Mutating an antibody Fv against a DUF3189 family protein

A leucine closes the chain of the target, a DUF3189 family protein from Alkaliphilus. This hydrophobic residue sits just past a helix rich in lysine and arginine, and both chains of the starting antibody Fv reach it. However plausible they look, all structures and binding effects described here are computed predictions, not measurements.

Target sequence: MKYIYVFKKNDYAALLAAYIHLKMDYKHIKTKAIEPMKLFFMGIDHKLNEVYIIKSSCKIKILINILNGLATIFNHSIIIINLSKYDSFFYRINKKELNRSINKRMLEWRL

Starting Fv: VH: QVQLQHSGGGLEQPGGSLRISCAASGFTYDEYISSWVRQAPGKGLQWVSTIWSVDGDTHYADSVRGRFTVSRDTSKNMVYLQMNSLRVEDTALYYCVKKTDRKEFWGQGTLVTVSS VL: DIQMTQSPATLSVSPGETVTLSCRASQSETNFVAWYRHKAGQAPMILVSGTTIRQSGAPARFSGSGYGTEFTLTITSLQSEDFAVYYCLQKGQYPYTFGQGTKVEVK

A model of the two together, with the target as the first chain:
């Protein structure tokens, strides 16, 4: 299974979600600019799922449709996680609330 | 072995109140959700309410918001549903549900009947 | 709110057959779908969560799939206990919503 976290503006949120998914220590995430429209492999989880992030330069819905289309063509099983909620100004400046919200969201998706 | 034990069901009149409860035994998980799911006679399943173990956050179906309150006592492994301003439409079998990673536990259900 | 529409409403099949049940979401961002088998007189049993993840205790003959708005449960080699009502549930956003159910009955 391939998990693909899609986002547009909040690079930290995408890294945080991937780190939480992979059970990596996220207290020391070094934020860096992520090149748009490039699939970045983040690791493999306990259940042997691959984890990716991709920054969109277009509307998130268009990227999701592209990824679903590619998965169909190549017969891949993918799950797309849309992080566009965290593109808001509130979540880009309030890391404490972002961390709380993503941790709970990751638990929601796992449950 | 996890078991979910219901209590508190019964008959009530429209506008009345009931409190139903769910006790968990053998349940040792610390990250989970507790939900109430109901089934009216001859109908499908309906999600009613959820409470989160990690922060106590609560969520409700539109049809019960403002009338029902879900709560918990984590030290006793208890979940409660306070049902106020009952309507005939609330008549259903109410299930207590606990979801952990890859496991879900269901009680046997308790019947709530609302009629004149 | 997200509406979940199941099809078919009723499916008449014989033991040992392979069947596919469908569930359609009203919005395309609903990737977290669970599937339940509900036998009369028993509590529902979760089979799949997170669209594809078979749950503990669910038989291997059950598999989930889907993306966008289209979700399926496939049952290979139906057993006698599989003649029941099946529900999909979206857990992508509150309120959580069940489909109306698909009844699988013996032909």
């Amino acid at each position: 299974m391939k998990y693909i976290y899609v986002f547009k503006k909040n690079d930290y949120a995408a890294l945080l979600a991937a780190y939480i998914h992979l059970k990596m220590d996220y207290k020391h995430i070094k934020t860096k600019a992520i090149e748009p429209m490039k699939l970045f492999f983040m690791g493999i989880d306990h259940k042997l799922n691959e984890v990716y992030i991709i920054k969109s330069s277009c509307k998130i819905k268009i990227l999701i449709n592209i990824l679903n289309g590619l998965a169909t063509i190549f017969n891949h099983s993918i799950i797309i996680i849309n992080l566009s909620k965290y593109d808001s100004f509130f979540y880009r400046i309030n890391k404490k609330e972002l961390n709380r919200s993503i941790n709970k969201r990751m638990l929601e998706w796992r449950l | 072995q996890v078991q979910l034990q219901h209590s508190g069901g019964g008959l009530e009149q429209p506008g009345g109140s009931l409190r139903i409860s769910c006790a968990a035994s053998g349940f040792t998980y610390d990250e989970y959700i507790s939900s109430w799911v109901r089934q009216a006679p001859g109908k499908g399943l309906q999600w009613v309410s959820t409470i989160w173990s990690v922060d106590g956050d609560t969520h409700y179906a539109d049809s019960v918001r403002g009338r029902f309150t879900v709560s918990r006592d984590t030290s006793k492994n208890m979940v409660y549903l306070q049902m106020n301003s009952l309507r005939v439409e609330d008549t259903a079998l109410y299930y207590c549900v606990k979801k952990t990673d890859r496991k879900e536990f269901w009680g046997q259900g308790t019947l709530v009947t609302v009629s004149s | 709110d997200i509406q979940m529409t199941q099809s078919p409403a009723t499916l008449s099949v014989s033991p040992g057959e392979t069947v596919t049940l469908s569930c359609r979401a009203s919005q395309s961002e609903t990737n977290f779908v669970a599937w339940y088998r509900h036998k009369a007189g028993q509590a529902p049993m979760i089979l799949v969560s997170g669209t594809t993840i078979r749950q503990s205790g669910a038989p291997a003959r059950f598999s989930g799939s889907g993306y966008g708005t289209e979700f399926t449960l496939t049952i290979t080699s139906l057993q006698s206990e599989d003649f029941a009502v099946y529900y999909c549930l979206q857990k992508g956003q509150y309120p959580y919503t069940f489909g109306q159910g698909t009844k699988v009955e013996v032909k």

The prefixes H: and L: mark the antibody's heavy and light chains, and residues without a prefix belong to the target. Numbering is sequential along each chain. Every round mutates the working design, the best so far, which is initially the starting Fv.

1. Mutating H:Asp57 to Tyr, L:Glu29 to Leu and L:Ser49 to Thr probably impairs binding severely. H:Asp57, in CDR-H2, forms a salt bridge with Lys104 that a neutral tyrosine cannot keep. L:Glu29 only grazes Lys61 and Asn82, as L:Ser49 does Leu111. The mutant cannot be placed reliably on the target, so the lost charge is only a suspect among three changes.

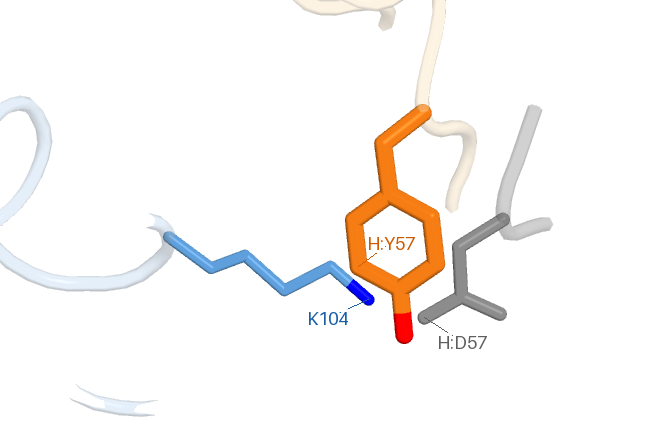
H:Asp57 to Tyr beside Lys104, with the old side chain in gray, the new one in orange and the target residue in blue. Only one of the repeated predictions is pictured each time, with dashes for its possible hydrogen bonds; a bond that most other predictions lack is treated as absent in the text.

2. It would seem that H:Tyr32 to Arg leaves predicted affinity lower. This CDR-H1 tyrosine scarcely reaches Leu111, and the arginine variant has no dependable pose, so contacts do not explain the loss. An extra positive charge may be unwelcome near the target's basic helix.

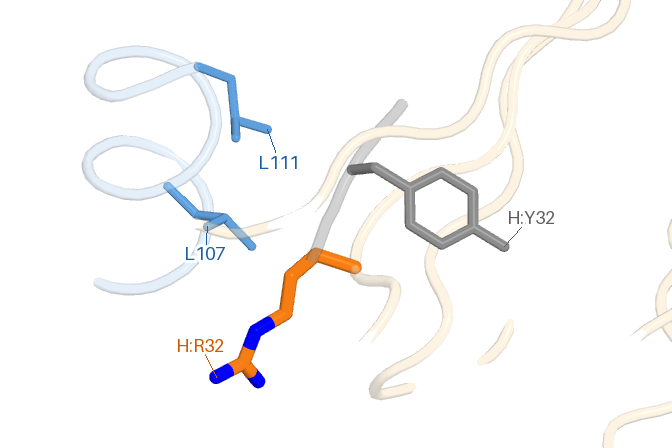
H:Tyr32 to Arg, with Leu107 and Leu111.

3. H:Arg102 to Glu: modelled binding deteriorates sharply versus the working design. The CDR-H3 arginine lies against Lys47, in a target loop, despite their like charges. Reversing the charge looks attractive on paper, yet no convincing complex emerges. One neighbouring charge is evidently a poor guide to this position.

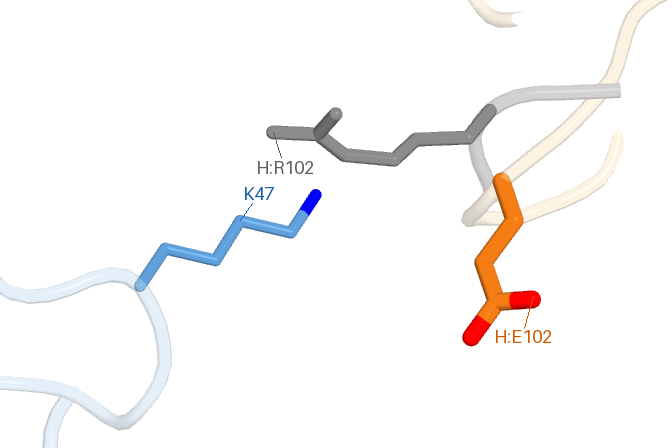
H:Arg102 to Glu, with Lys47.

4. Combining H:Tyr32 to Met, H:Asp101 to Ala and L:Ser49 to Ile is predicted to impair binding greatly. H:Asp101, in CDR-H3, rests against Arg110 and forms a salt bridge with it, while the other two residues only brush Leu111. Losing the bridge is a plausible cause, but the mutations come together and their new contacts are uncertain.

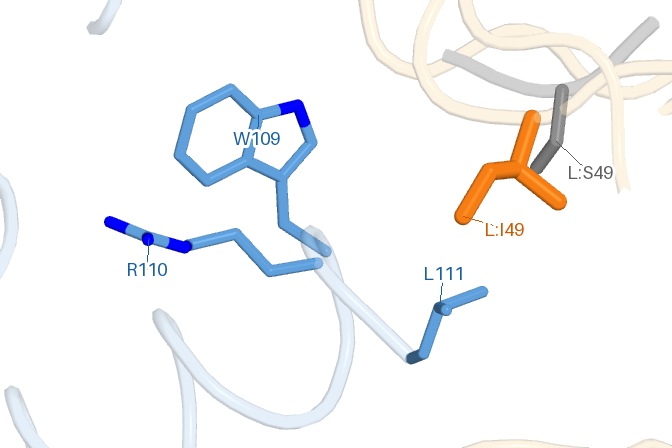
L:Ser49 to Ile, with Trp109, Arg110 and Leu111.

5. It would seem that H:Asp57 to Phe leaves computed affinity far lower. This time the position changes alone, and no trustworthy pose results. Phenylalanine cannot replace the carboxylate that pairs with Lys104, which suggests that this spot needs charge more than aromatic bulk. The starting Fv remains the working design.

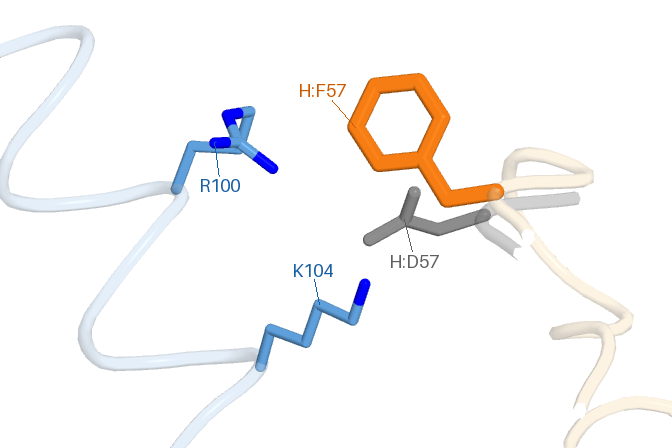
H:Asp57 to Phe, laid onto the earlier design's pose, with Arg100 and Lys104.

6. L:Ile53 to Val: predicted binding improves greatly over the working design. The CDR-L2 isoleucine hardly meets Tyr3, whereas valine, one carbon smaller, nestles against Met1 and Leu111 as the pose shifts. H:Ile33 gains contact with Leu107, H:Lys99 hydrogen-bonds to the Leu107 backbone, and H:Arg102 forms a salt bridge with Asp45. In exchange, H:Glu31 loses its bridge to Arg110, and H:Trp52 and H:Lys99 no longer rest on Leu111. The smaller side chain may let the whole Fv settle more favourably. This mutation is carried forward.

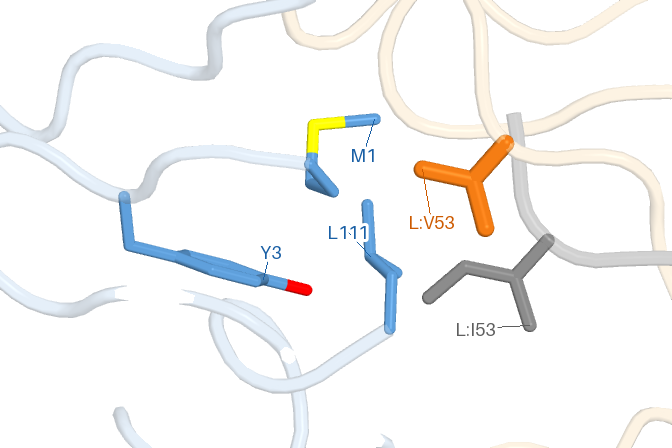
L:Ile53 to Val, with Met1, Tyr3 and Leu111.

7. H:Asp101 to Leu is expected to impair binding badly. The aspartate's salt bridge with Arg110 survives the shift in pose, and leucine offers no charge to sustain it. The mutant has no clear placement, but this single change supports the inference that the bridge matters.

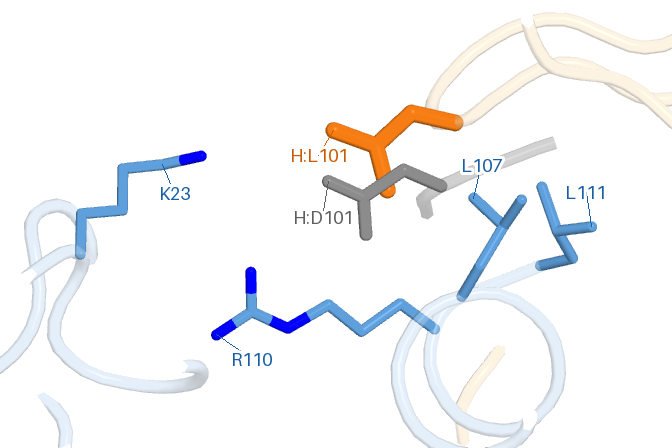
H:Asp101 to Leu, with Lys23, Leu107, Arg110 and Leu111.

8. It would seem that H:Glu31 to Leu, L:Thr30 to Tyr and L:Asn31 to Tyr leave modelled affinity much lower. H:Glu31 and L:Thr30 only skim Leu107 and Ile80, respectively, but L:Asn31 hydrogen-bonds to the backbone of Ile80, in a target strand. Two large rings in CDR-L1 may crowd that strand, though without a credible structure or separate tests the cause stays open.

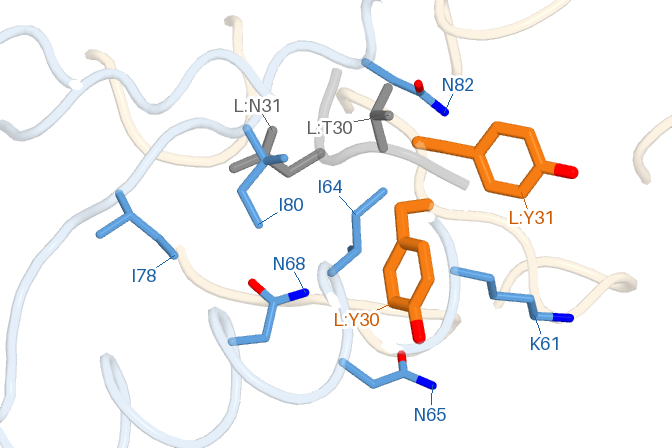
L:Asn31 to Tyr and L:Thr30 to Tyr, laid onto the earlier design's pose, with target residues including Asn68, Ile78 and Ile80.

9. L:Phe32 to Asn: computed binding falls far below that of the working design. The CDR-L1 ring covers a hydrophobic patch made of Ile79, Ile81, Trp109 and Leu111. The variant finds no settled pose, presumably because a small amide gives up that packing and nothing in this background compensates.

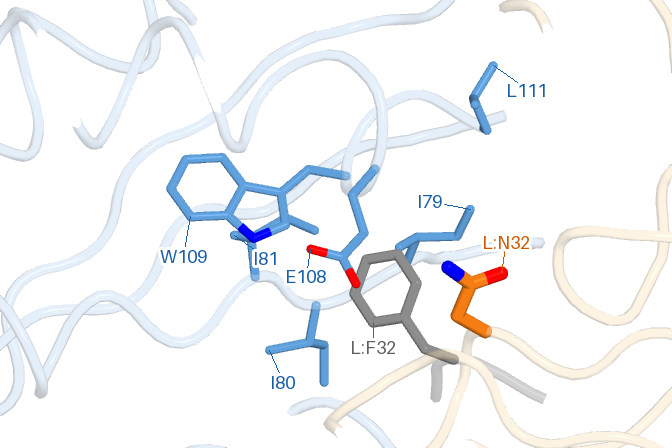
L:Phe32 to Asn, with target residues including Ile79, Ile81, Trp109 and Leu111.

10. Together, H:Asp55 to Ala, H:Asp57 to Thr and H:Arg102 to Asn are predicted to weaken binding drastically. Both aspartates pair with Lys104, and H:Asp55 also pairs with Arg100. H:Arg102 bridges to Asp45 and lies against His46, Lys47, Arg110 and Leu111. Neutral replacements cannot make these salt bridges, a likely reason that no reliable complex appears, although the share of each mutation is unknown.

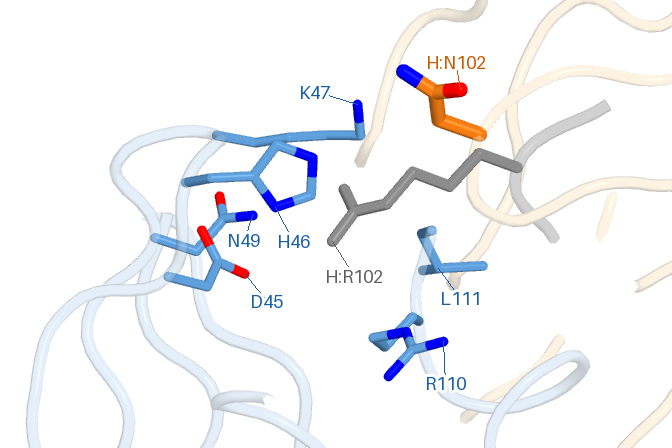
H:Arg102 to Asn, with target residues including Asp45, His46, Lys47 and Arg110.

11. It would seem that L:Phe32 to Glu leaves predicted affinity far lower. A carboxylate replaces the ring that sits on Ile79, Ile81, Trp109 and Leu111, and its own contacts cannot be established. As in round 9, making this position polar in isolation appears to sacrifice packing, and burying a charge could add to the cost.

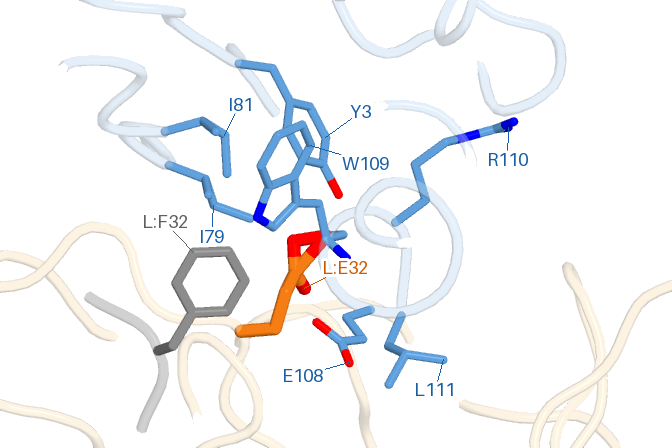
L:Phe32 to Glu, with target residues including Ile79, Ile81, Glu108 and Trp109.

12. H:Asp55 to Gly, H:Asp101 to Phe and L:Ser49 to Arg: modelled binding deteriorates steeply. The heavy-chain mutations remove salt bridges to Arg100, Lys104 and Arg110. In the light-chain framework, a long cation replaces the small serine that now touches Leu111. Any of these could hurt, and the pose is too uncertain to say which does.

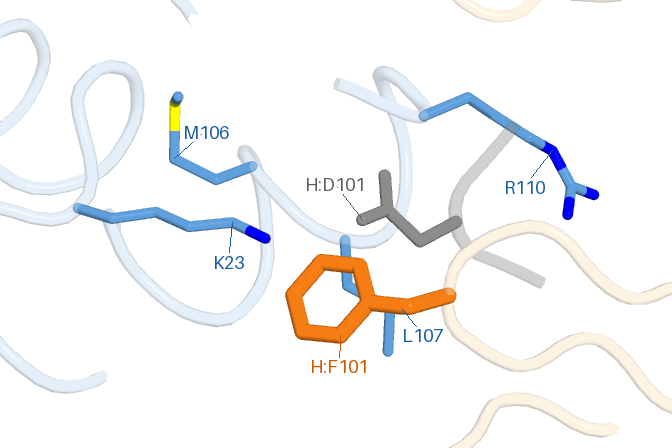
H:Asp101 to Phe, with Lys23, Met106, Leu107 and Arg110.

13. Combining H:Trp52 to Tyr, H:Arg102 to Asp and L:Phe32 to Asn probably improves binding, by the prediction. In CDR-H2, tyrosine keeps tryptophan's packing against Lys104, Arg105 and Glu108, gives up Leu107, and adds hydrogen bonds to Arg105 and Glu108. H:Asp102 merely grazes Lys47, losing the arginine's packing and Asp45 bridge but also its like-charge approach to Arg110. L:Asn32 trades the hydrophobic patch for a hydrogen bond to the Glu108 backbone. Elsewhere, L:Ser28 gains hydrogen bonds to Asn65 and Asn68, and the L:Glu29 backbone gains one to Asn68, while L:Val53 comes off Leu111 and L:Tyr67 off Asn68. Since L:Asn32 alone fares badly in round 9, as does an acid at H:102 in round 3, the mutations seem to depend on their company, and none earns sole credit. All three enter the working design.

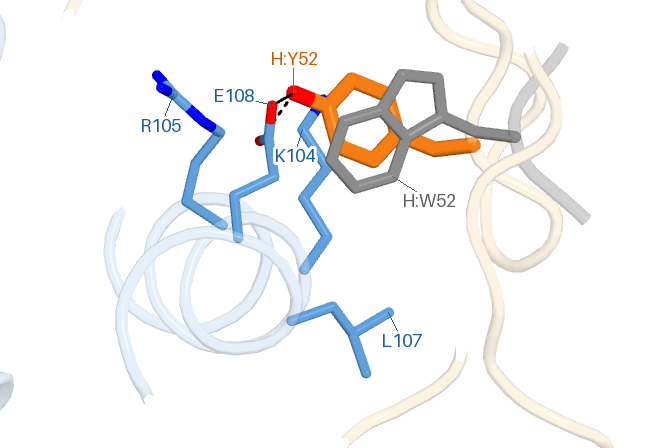
H:Trp52 to Tyr, with Lys104, Arg105, Leu107 and Glu108.

14. It would seem that L:Asn31 to Tyr leaves computed affinity much lower. The asparagine now hydrogen-bonds to Asn68 and the Ile78 backbone, whereas tyrosine simply leans on Ile64. The Fv shifts, and H:Tyr52 loses its hydrogen bond to Arg105 and its packing against Arg105 and Glu108. New contacts, including a salt bridge from H:Asp57 to Arg100, apparently do not make up the difference.

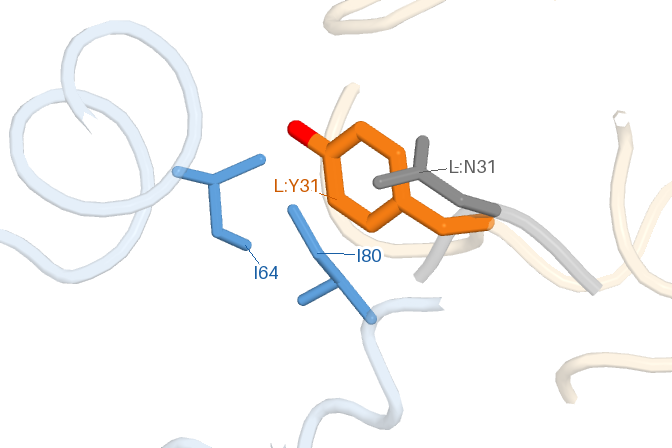
L:Asn31 to Tyr, with the old binder laid onto the new pose beside Ile64 and Ile80.

15. H:Asp101 to Leu: predicted binding deteriorates sharply versus the working design. The aspartate still pairs with Arg110, and the leucine variant again lacks a well-defined pose. The same result in two backgrounds strengthens the case for an acid here.

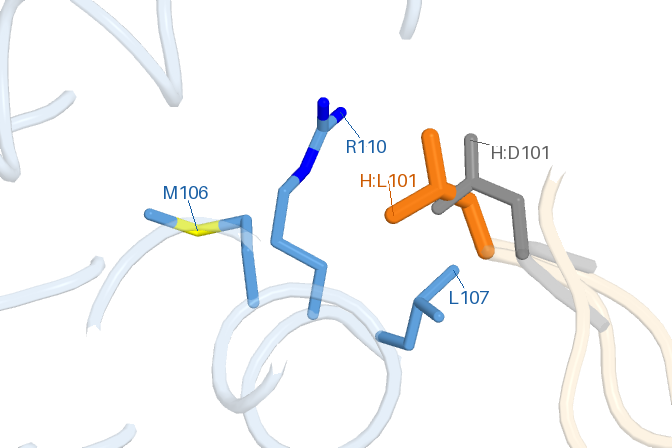
H:Asp101 to Leu, with Met106, Leu107 and Arg110.

The best design overall comes from round 13 and carries H:Trp52 to Tyr, H:Arg102 to Asp, L:Phe32 to Asn and L:Ile53 to Val. It is predicted to bind far better than the starting Fv, and its interface is modelled with moderate confidence.

Final Fv: VH: QVQLQHSGGGLEQPGGSLRISCAASGFTYDEYISSWVRQAPGKGLQWVSTIYSVDGDTHYADSVRGRFTVSRDTSKNMVYLQMNSLRVEDTALYYCVKKTDDKEFWGQGTLVTVSS VL: DIQMTQSPATLSVSPGETVTLSCRASQSETNNVAWYRHKAGQAPMILVSGTTVRQSGAPARFSGSGYGTEFTLTITSLQSEDFAVYYCLQKGQYPYTFGQGTKVEVK

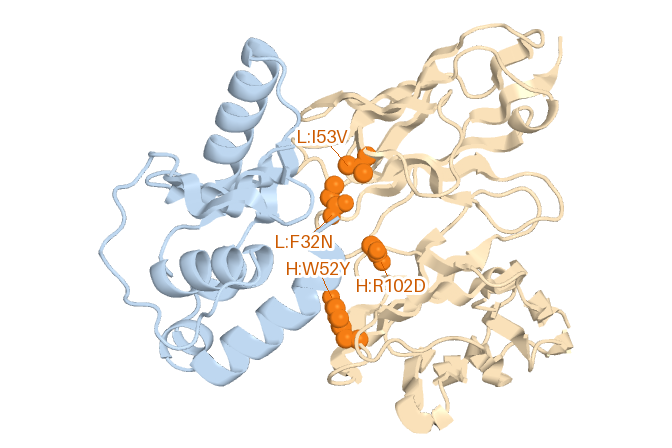
The whole final complex, with the target in pale blue, the Fv in pale orange and the side chains that differ from the start as orange spheres.

Against this target, the predictions favor acids facing the basic residues near the chain's end: H:Asp55 and H:Asp57 for Lys104, and H:Asp101 for Arg110. Along the neighbouring helix they favor packing combined with hydrogen bonds. H:Ile33 covers Leu107 and Glu108, the tyrosines H:Tyr52, L:Tyr94 and L:Tyr96 bond to Glu108, and H:Lys99 and L:Asn32 reach the helix backbone.

In CDR-L1, the models favor compact polar residues, with L:Ser28, L:Thr30 and L:Asn31 engaging Asn65, Asn68 and the strand from Ile78 to Ile80. A small hydrophobic valine suits L:53, beside Met1, while the framework ring of L:Tyr67 lies on Ala71, Thr72 and His76.

The predictions disfavor hydrophobic replacements for H:Asp57 or H:Asp101, a bulky ring at L:31 and arginine at H:32. A polar residue at L:32 or an acid at H:102 fares poorly when introduced alone, and the two are favored only as Asn and Asp together with H:Tyr52.